A binder for this site on a LexA family transcriptional regulator from Chitinophagaceae faces a mixed chemical problem. It must cover exposed hydrophobic side chains while finding partners for the charged and polar groups around them, which are costly to strip of water.

Target: MDARDYFSPAGNEDRALPASLEAVDESTMGIDLNEQLIRNKAATFFMRVNSDAMSGAGIQEGDVVIVDRSLPPSSGKVVIASVNGELLIRRLEKQGTHGARLVPASKLAPIALDHFSEKMIWGVVTYVIHHV

Starting antibody Fv: VH: DVQLQESGPSLVKPSQTLSLTCSVTGDSRLYVFRSWIRKFPGNRLEYMGYVLGEGLPFYNPSLKSRISITRDTSKNQYYLDLNSVTTEDTATYYCANDDDLYWGQGTLVTVSA VL: DIVLTQSPATLSVTPGNSVSLSCRASQSVDDLLHWYQQKSHESPRLLIKFANELDSGIPSRFSGSGSGTDFTLSINSVETEDFGMYFCQQSLRTIDTFGGGTKLEIK

Predicted structure:
């Protein structure tokens, strides 16, 4: 149905090589990134990244992240968190009902979250806009 | 020595906008949850919302588009605006710090004709 | 929309006796349950945070216990300055909710 492979004609030595690139659905992607990337416009925010804490996850200082405040923060998500008077970008890692920590993608140490509250997680990062 | 102090009018007419100021001393942290909570006659408490940082807000859906919470970091103040008030908005309004669970003294606002 | 139900609504006690106040949550709030005292015309005073942690400057006659849905504030040997309203607050969800309060009054 949605076959990504293609077929060589019979009697042809030509075979398709895997491409390093392939087109995304151009009719949708080429029209409006807001439509493609923003699920809930009223709950979506754009934020500049001012830290290298998540550089190992491809989120660099100077990047813009798309943050969705309507998404529940679940384990494994990259989140914007407010902790000890600081706004941080980290991966949320939940451990049971009371355990959570904010995990960097760098040499920084994880931050244990005592008394984890939904409020500590301001929003869930869904996309990174990186200028090359 | 952190102090939160509410200020603003004690009487507001129906359909007007209720506007309050919270002045903060002893705490200049930018990313602290600066909230408003109100207590109705009969002791029911309602969390109204917060502002975080320079303007990252959250509003209780019960207040819909009537509420705005904003901040002026240069004055270390944050504000509540509640539009189109009715007599049901009569309450004691508190500013609060959700991080430390600290409350201001409260200010009674009466909405009447 | 976690509902906190406090009981009893009013508790009469002779100074020197001990009391316990109940706060029950409609669903688990883990340990994100806090207790306040509020006297007439005063701001709420934090007593217990995170179910059982005594706030700085609060007398040791106050204590908190419980987790999940059932929480208790205990006052050993009630003193005359302890009379007033007591309420609980949950902060697990983004929208905080509060109990209806227990009035502690002299018997």
């Amino acid at each position: 149905m949605d076959a990504r492979d293609y077929f060589s004609p019979a009697g042809n030595e030509d075979r398709a090589l895997p491409a390093s690139l392939e087109a995304v659905d151009e009719s949708t992607m080429g029209i409006d990134l807001n439509e493609q990337l923003i699920r809930n416009k009223a709950a979506t925010f754009f934020m500049r990244v001012n830290s290298d804490a998540m550089s190992g996850a491809g989120i660099q200082e100077g990047d813009v992240v798309i943050v969705d405040r309507s998404l529940p923060p679940s384990s494994g998500k990259v989140v914007i968190a407010s902790v000890n008077g600081e706004l941080l970008i980290r991966r949320l890692e939940k451990q049971g009902t009371h355990g959570a920590r904010l995990v960097p993608a760098s040499k920084l140490a994880p931050i244990a979250l005592d008394h984890f509250s939904e409020k500590m997680i301001w929003g869930v990062v869904t996309y990174v806009i990186h200028h090359v | 020595d952190v102090q939160l102090q509410e200020s603003g009018p004690s009487l507001v007419k129906p359909s007007q906008t209720l506007s309050l100021t919270c002045s903060v001393t002893g705490d200049s942290r930018l990313y602290v949850f600066r909230s408003w909570i109100r207590k109705f006659p009969g002791n029911r408490l309602e969390y109204m919302g917060y502002v975080l940082g320079e303007g990252l807000p959250f509003y209780n859906p019960s207040l819909k588009s009537r509420i705005s919470i904003t901040r002026d970091t240069s004055k270390n103040q944050y504000y509540l605006d509640l539009n189109s008030v009715t007599t049901e908005d009569t309450a004691t309004y508190y500013c609060a710090n959700d991080d430390d669970l600290y409350w201001g003294q409260g200010t009674l606002v009466t909405v009447s004709a | 929309d976690i509902v906190l139900t406090q009981s009893p609504a009013t508790l009469s006690v002779t100074p020197g006796n001990s009391v316990s106040l109940s706060c029950r949550a409609s669903q688990s709030v883990d340990d994100l349950l806090h207790w306040y005292q509020q006297k007439s015309h005063e701001s709420p005073r934090l007593l217990i945070k995170f179910a059982n942690e005594l706030d700085s400057g609060i007398p040791s006659r106050f204590s908190g216990s419980g987790s999940g849905t059932d929480f208790t504030l205990s006052i050993n040997s009630v003193e005359t300055e302890d009379f007033g309203m007591y309420f609980c607050q949950q902060s697990l969800r983004t929208i905080d909710t509060f109990g209806g309060g227990t009035k502690l009054e002299i018997k």

All structures and outcomes here come from computer prediction, not measurement. H: and L: mark the binder's heavy and light chains, and unprefixed residues are the target's. Numbering is sequential along each chain. Each variant is made from, and compared with, the best design so far, called the parent sequence.

## Variant 1

Problem: L:F50N with L:S91I would impair recognition of the target. True?

Solution: True, predicted recognition is impaired, and the parent sequence stays. In CDR-L2, L:N50 still lies against H115, while L:I91 in CDR-L3 keeps the backbone hydrogen bond to S117. An amide may cover histidine less well than a ring does, but the contacts single out neither change.

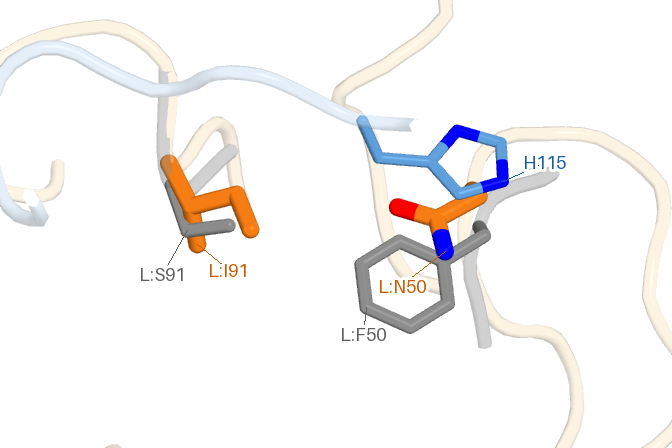
L:F50N and L:S91I near H115, with old side chains gray, new ones orange and target residues blue. Only one of the repeated predictions is pictured each time, with dashes for its possible hydrogen bonds; the text counts only contacts that most of the models share.

## Variant 2

Problem: What's the binding verdict on H:L56M with L:S91D?

Solution: Favorable: stronger predicted binding, so both changes are kept. In CDR-H2, leucine touches only W122, whereas the longer, flexible methionine also reaches L87, plausibly burying more hydrophobic surface. L:D91 makes the same backbone bond to S117 as serine. The credit belongs to the pair.

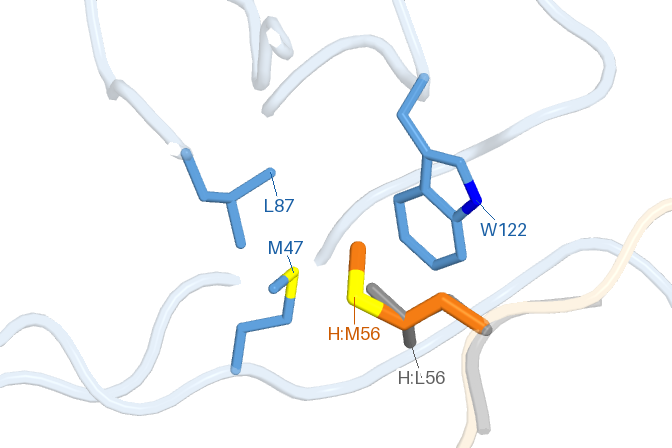
H:L56M beside M47, L87 and W122.

## Variant 3

Problem: Do H:M56L and L:R93H make this a weaker binder?

Solution: Yes, a weaker binder in the model, and both are dropped. H:L56 gives up L87. In CDR-L3, the salt bridge from L:R93 to E118 becomes a hydrogen bond from the shorter, mostly neutral histidine. Either loss could matter.

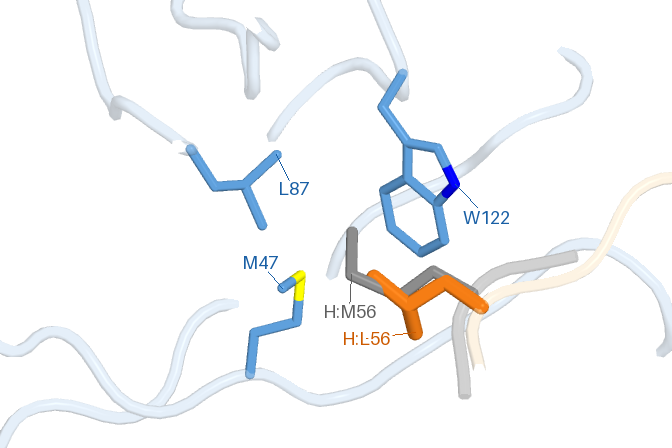
H:M56L beside M47, L87 and W122.

## Variant 4

Problem: Is the H:F33N, H:Y50W, H:D98E variant a weaker or stronger partner for the target?

Solution: Weaker, the prediction suggests, so it is set aside. In CDR-H1, H:F33 rests on S82 and K119, but asparagine only grazes K119. H:W50 loses tyrosine's hydrogen bond to R69 and its packing on W122. In CDR-H3, H:E98 loses the K119 salt bridge, and H:M56 leaves L87. A new bond from H:Y47 to K119 apparently cannot compensate.

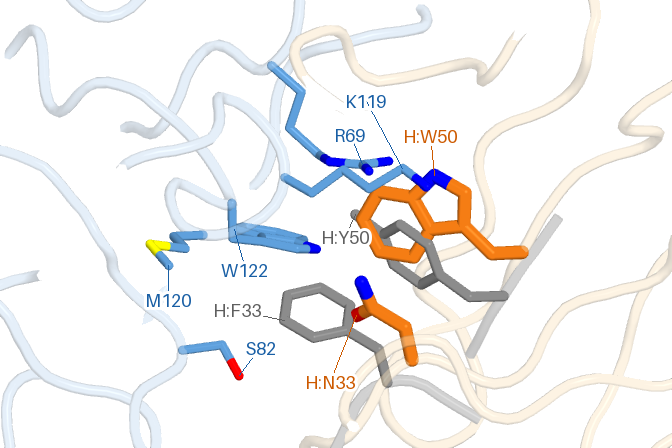
H:F33N and H:Y50W among R69, S82, K119, M120 and W122.

## Variant 5

Problem: H:F33I, H:M56L and L:D91S together would impair recognition. True?

Solution: True, computed recognition suffers, and the parent sequence stands. H:I33 holds K119 but misses S82, and H:L56 again misses L87. L:S91 retains its backbone bond, and H:F58 gains contact with R69. Since this also undoes variant 2, isoleucine's own effect is unclear.

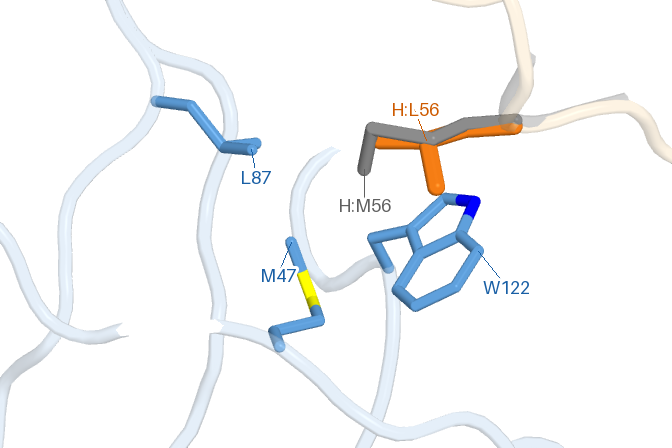
H:M56L with M47, L87 and W122.

## Variant 6

Problem: What's the binding verdict on L:D30Y with L:D31Y?

Solution: Unfavorable: weaker predicted binding, and neither is kept. In CDR-L1, L:Y30 touches T97 and H98 just as aspartate does. L:Y31 stays against H98 but loses the hydrogen bond to H115. Small polar groups may suit these histidines better than bulky rings.

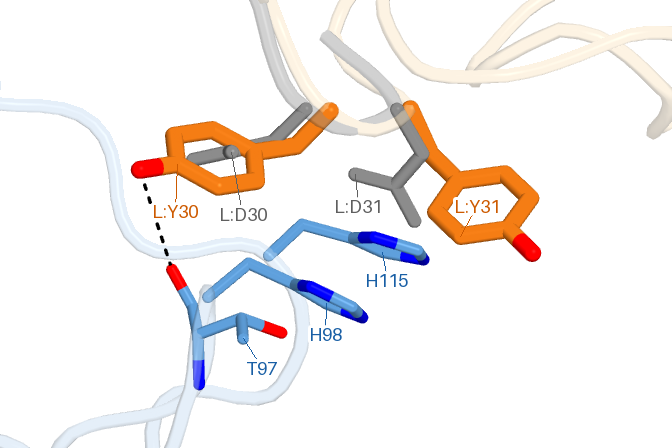
L:D30Y and L:D31Y near T97, H98 and H115.

## Variant 7

Problem: Do H:M56Y, H:D98E and L:D31S make this a weaker binder?

Solution: Yes, far weaker by prediction, so all are discarded. H:Y56 touches W122 but not L87, L:S31 keeps the H115 bond but leaves H98, and H:L52 slips off S82. H:E98 still pairs with K119, and L:L32 gains F116. Lost packing may contribute, though it hardly explains so large a drop.

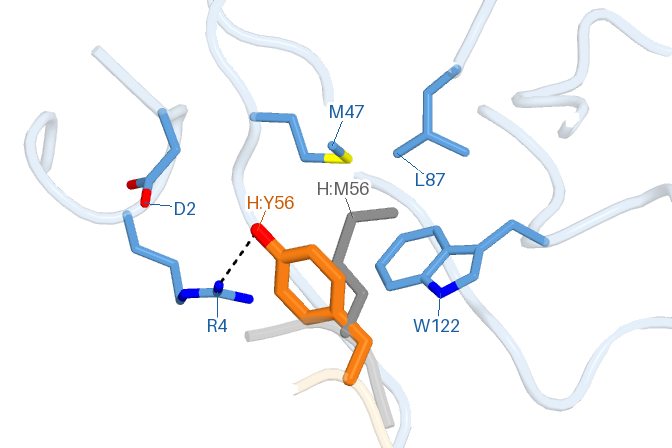
H:M56Y with D2, R4, M47, L87 and W122.

## Variant 8

Problem: Is the H:Y31K, L:L32F variant a weaker or stronger partner?

Solution: Much weaker, the model indicates, and it goes no further. In the parent sequence, H:Y31 of CDR-H1 lies across G85, E86 and L87 and bonds through its backbone to S82, while L:L32 rests on H115 and S117. The variant cannot be placed reliably, so its contacts are unknown. Lysine may be a poor substitute for a flat ring, or phenylalanine may fit badly.

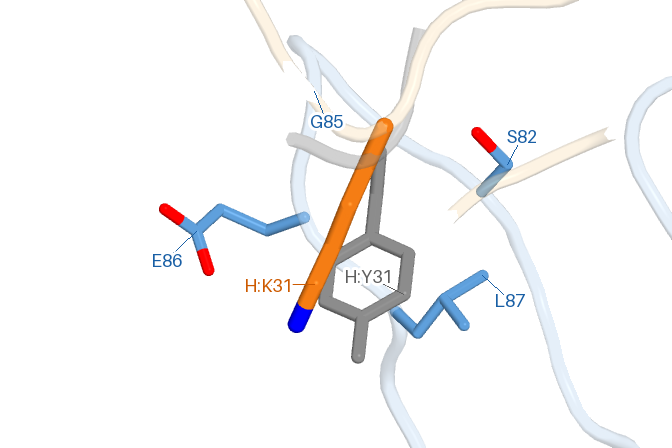
H:Y31K near S82, G85, E86 and L87.

## Variant 9

Problem: H:Y31Q with H:Y50F would impair recognition. True?

Solution: True, predicted recognition is severely impaired, and the parent sequence remains. H:Q31 merely brushes S82 and G85, and H:F50 trades R69 and W122 for K119. H:F33 and H:L52 lose S82, and H:L52 also loses W122, while H:M56 meets F45 and H:F58 meets R69. This rearrangement suggests that the H:Y31 ring helps seat the heavy chain, though it is not changed alone.

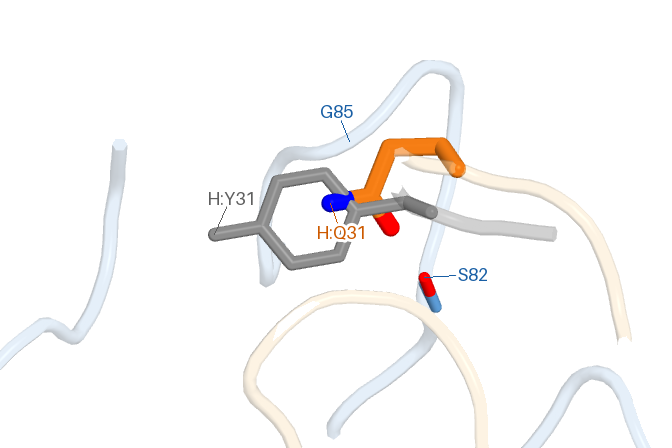
H:Y31Q near S82 and G85, with the old binder laid onto the new pose.

## Variant 10

Problem: What's the binding verdict on H:V32S?

Solution: Favorable: stronger computed binding, and serine joins the parent sequence. Both valine and serine only skim G85, but neighboring H:Y31 gains a backbone-to-backbone hydrogen bond with it. Removing valine's branched side chain probably lets CDR-H1 settle against the target.

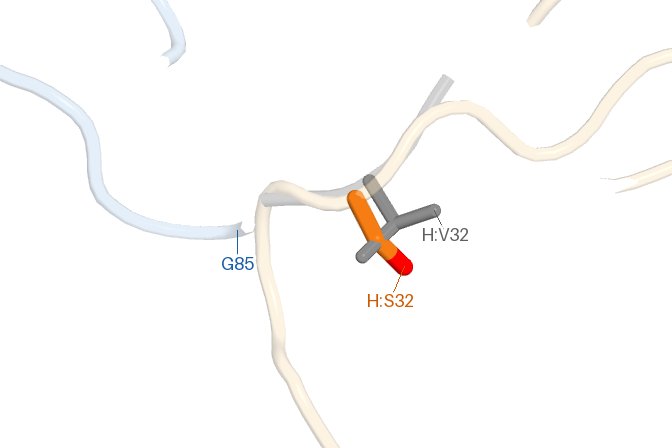
H:V32S beside G85.

## Variant 11

Problem: Does H:F33D make this a weaker binder?

Solution: Yes, a far weaker one in the prediction, so phenylalanine stays. Its packing on S82 and K119 vanishes, and aspartate finds no lasting partner. H:Y50 also loses R69 and W122, and H:M56 loses M47, though H:F58 gains R69. An acid near lysine looks attractive, but this spot seems to need a ring against lysine's hydrocarbon stem.

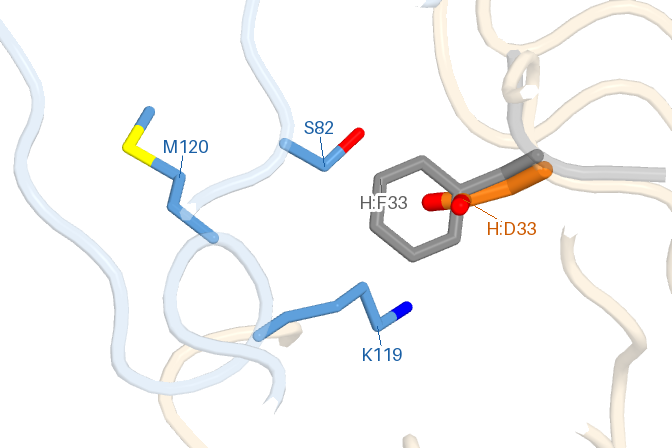
H:F33D near S82, K119 and M120.

## Variant 12

Problem: Is the H:R34W, H:F58D variant a weaker or stronger partner?

Solution: Apparently neither, as modelled, so the parent sequence is unchanged. Neither residue at H:34 steadily touches the target. In CDR-H2, H:D58 turns a glancing contact with R69 into a salt bridge, but H:P57 loses its backbone bond to that arginine. H:Y47 and H:D98 gain contacts with K119. Gains and losses may cancel.

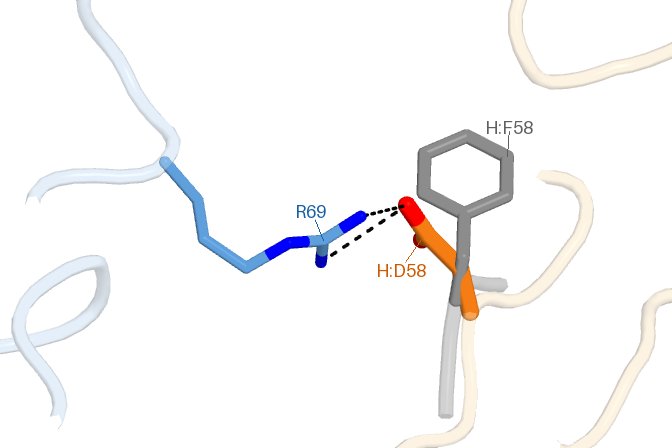
H:F58D beside R69.

## Variant 13

Problem: H:D99Q with L:L92F would impair recognition. True?

Solution: True, modelled recognition declines, and both are left behind. L:F92 preserves leucine's backbone bonds to S117 and E118. In CDR-H3, H:D99 only grazes N84 and G85, whereas glutamine bonds to the S82 backbone. Yet H:F33 and H:L52 both lose S82, so the new bond may come at the expense of packing.

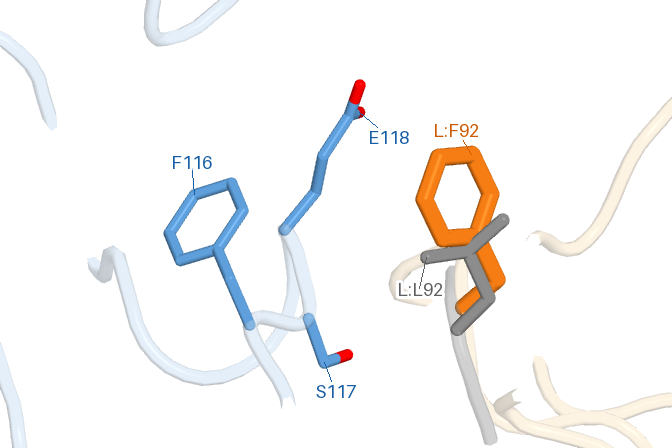
L:L92F near F116, S117 and E118.

## Variant 14

Problem: What's the binding verdict on H:Y50F, H:F58D and L:D30T?

Solution: Favorable: stronger predicted binding, and all three carry forward. H:F50 loses the hydrogen bond to R69 and only brushes W122, and H:P57 loses its R69 bond too. H:D58 instead packs and forms a salt bridge with R69, perhaps making tyrosine's hydroxyl dispensable. L:T30 keeps H98, L:D31 adds packing on H115, and H:Y47 and H:D98 gain contacts with K119. No single change can claim the gain.

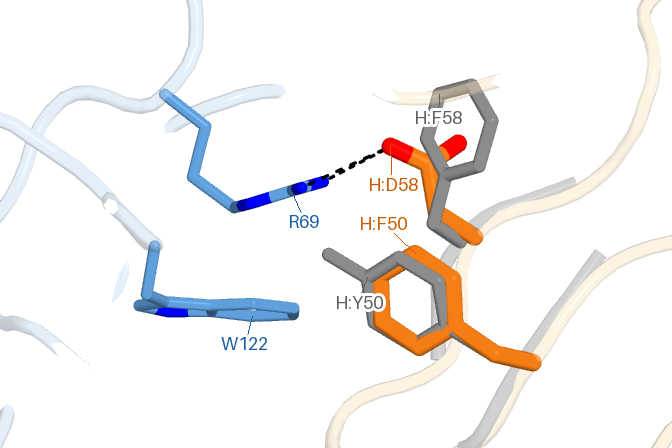
H:Y50F and H:F58D near R69 and W122.

## Variant 15

Problem: Does H:L30T make this a weaker binder?

Solution: Not weaker, just about equivalent in the model, and leucine stays. Either residue at this CDR-H1 position scarcely reaches G85, which probably explains the tolerance.

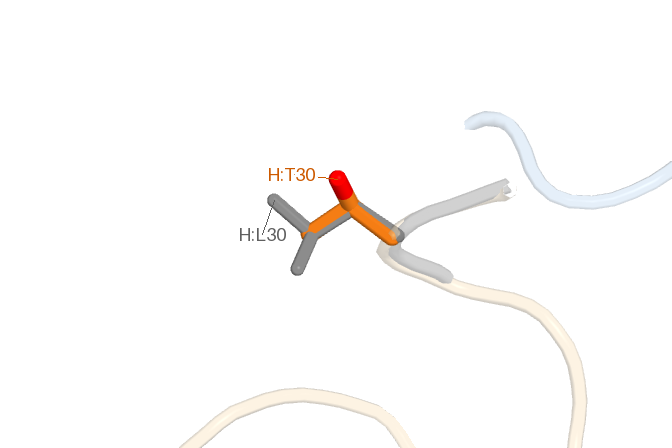
H:L30T, with no target residue close enough to be drawn.

## Variant 16

Problem: Is the L:L32R variant a weaker or stronger partner?

Solution: Neither, the prediction suggests, and it is not adopted. Arginine keeps leucine's contacts with H115 and S117, adds F116 and bonds to the H115 backbone, while H:F50 gains K119. The cost of ordering and partly burying a long, charged side chain may offset these additions.

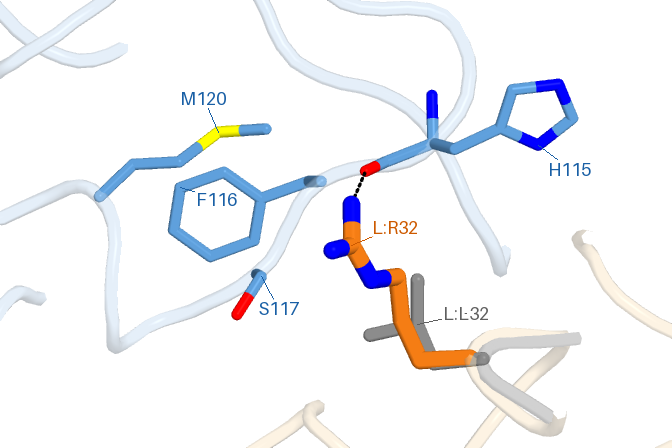
L:L32R among H115, F116, S117 and M120.

## Variant 17

Problem: H:F33D, H:P57Y and L:L92Y together would impair recognition. True?

Solution: True, computed recognition is greatly impaired, and none is kept. H:D33 again loses S82 and K119, while packing of H:D58 on R69 and H:D98 on K119 disappears. H:Y57, like proline, only skims R69 and W122. L:Y92 keeps its backbone bonds and adds packing and a hydrogen bond with E118. H:F33D is the likeliest cause, given its effect alone.

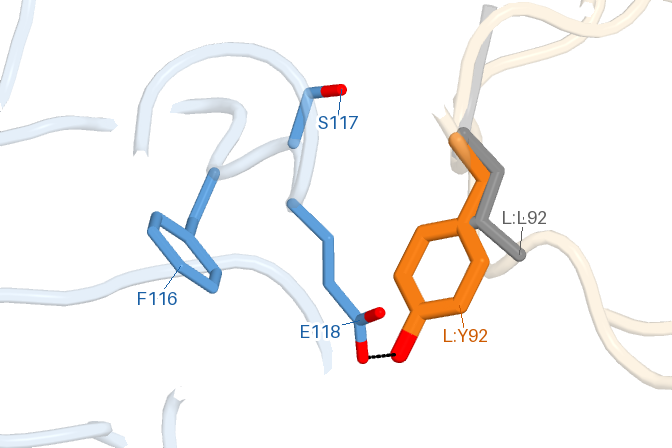
L:L92Y near F116, S117 and E118.

## What the target asks of a binder

The best design is variant 14, predicted to bind far better than the start. It carries H:V32S, H:Y50F, H:L56M, H:F58D, L:D30T and L:S91D.

Final sequence: VH: DVQLQESGPSLVKPSQTLSLTCSVTGDSRLYSFRSWIRKFPGNRLEYMGFVLGEGMPDYNPSLKSRISITRDTSKNQYYLDLNSVTTEDTATYYCANDDDLYWGQGTLVTVSA VL: DIVLTQSPATLSVTPGNSVSLSCRASQSVTDLLHWYQQKSHESPRLLIKFANELDSGIPSRFSGSGSGTDFTLSINSVETEDFGMYFCQQDLRTIDTFGGGTKLEIK

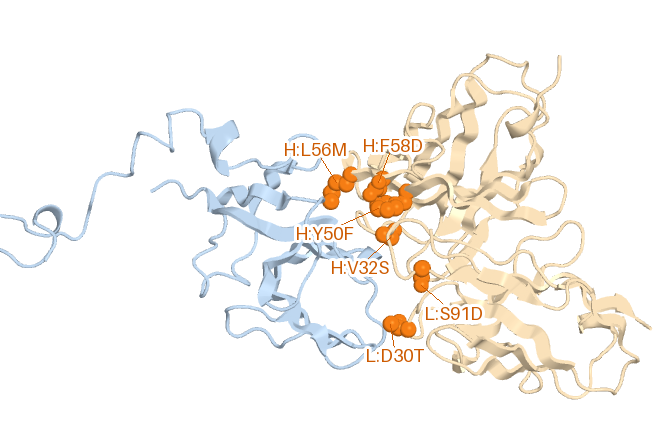
The whole final complex, with the target pale blue, the binder pale orange and side chains that differ from the start as orange spheres.

The predictions favor aromatic rings at H:31, across G85 to L87, and at H:33, against S82 and K119. They also favor small serine at H:32 and flexible methionine at H:56, which spans M47, L87 and W122. Only the H:32 and H:33 preferences rest on single changes.

Around this packing, the favored design matches charges: H:D98 and L:D96 with K119, H:D58 with R69, and L:R93 with E118. Polar L:D31 and L:E53 bond to H115, with L:F50 packed against it, while L:91 and L:92 hold S117 and E118 through their backbones.

The predictions argue most clearly against an acid at H:33. More tentatively, they discourage flexible polar residues at H:31, paired tyrosines at L:30 and L:31, and new hydrogen bonds gained at the cost of packing on S82.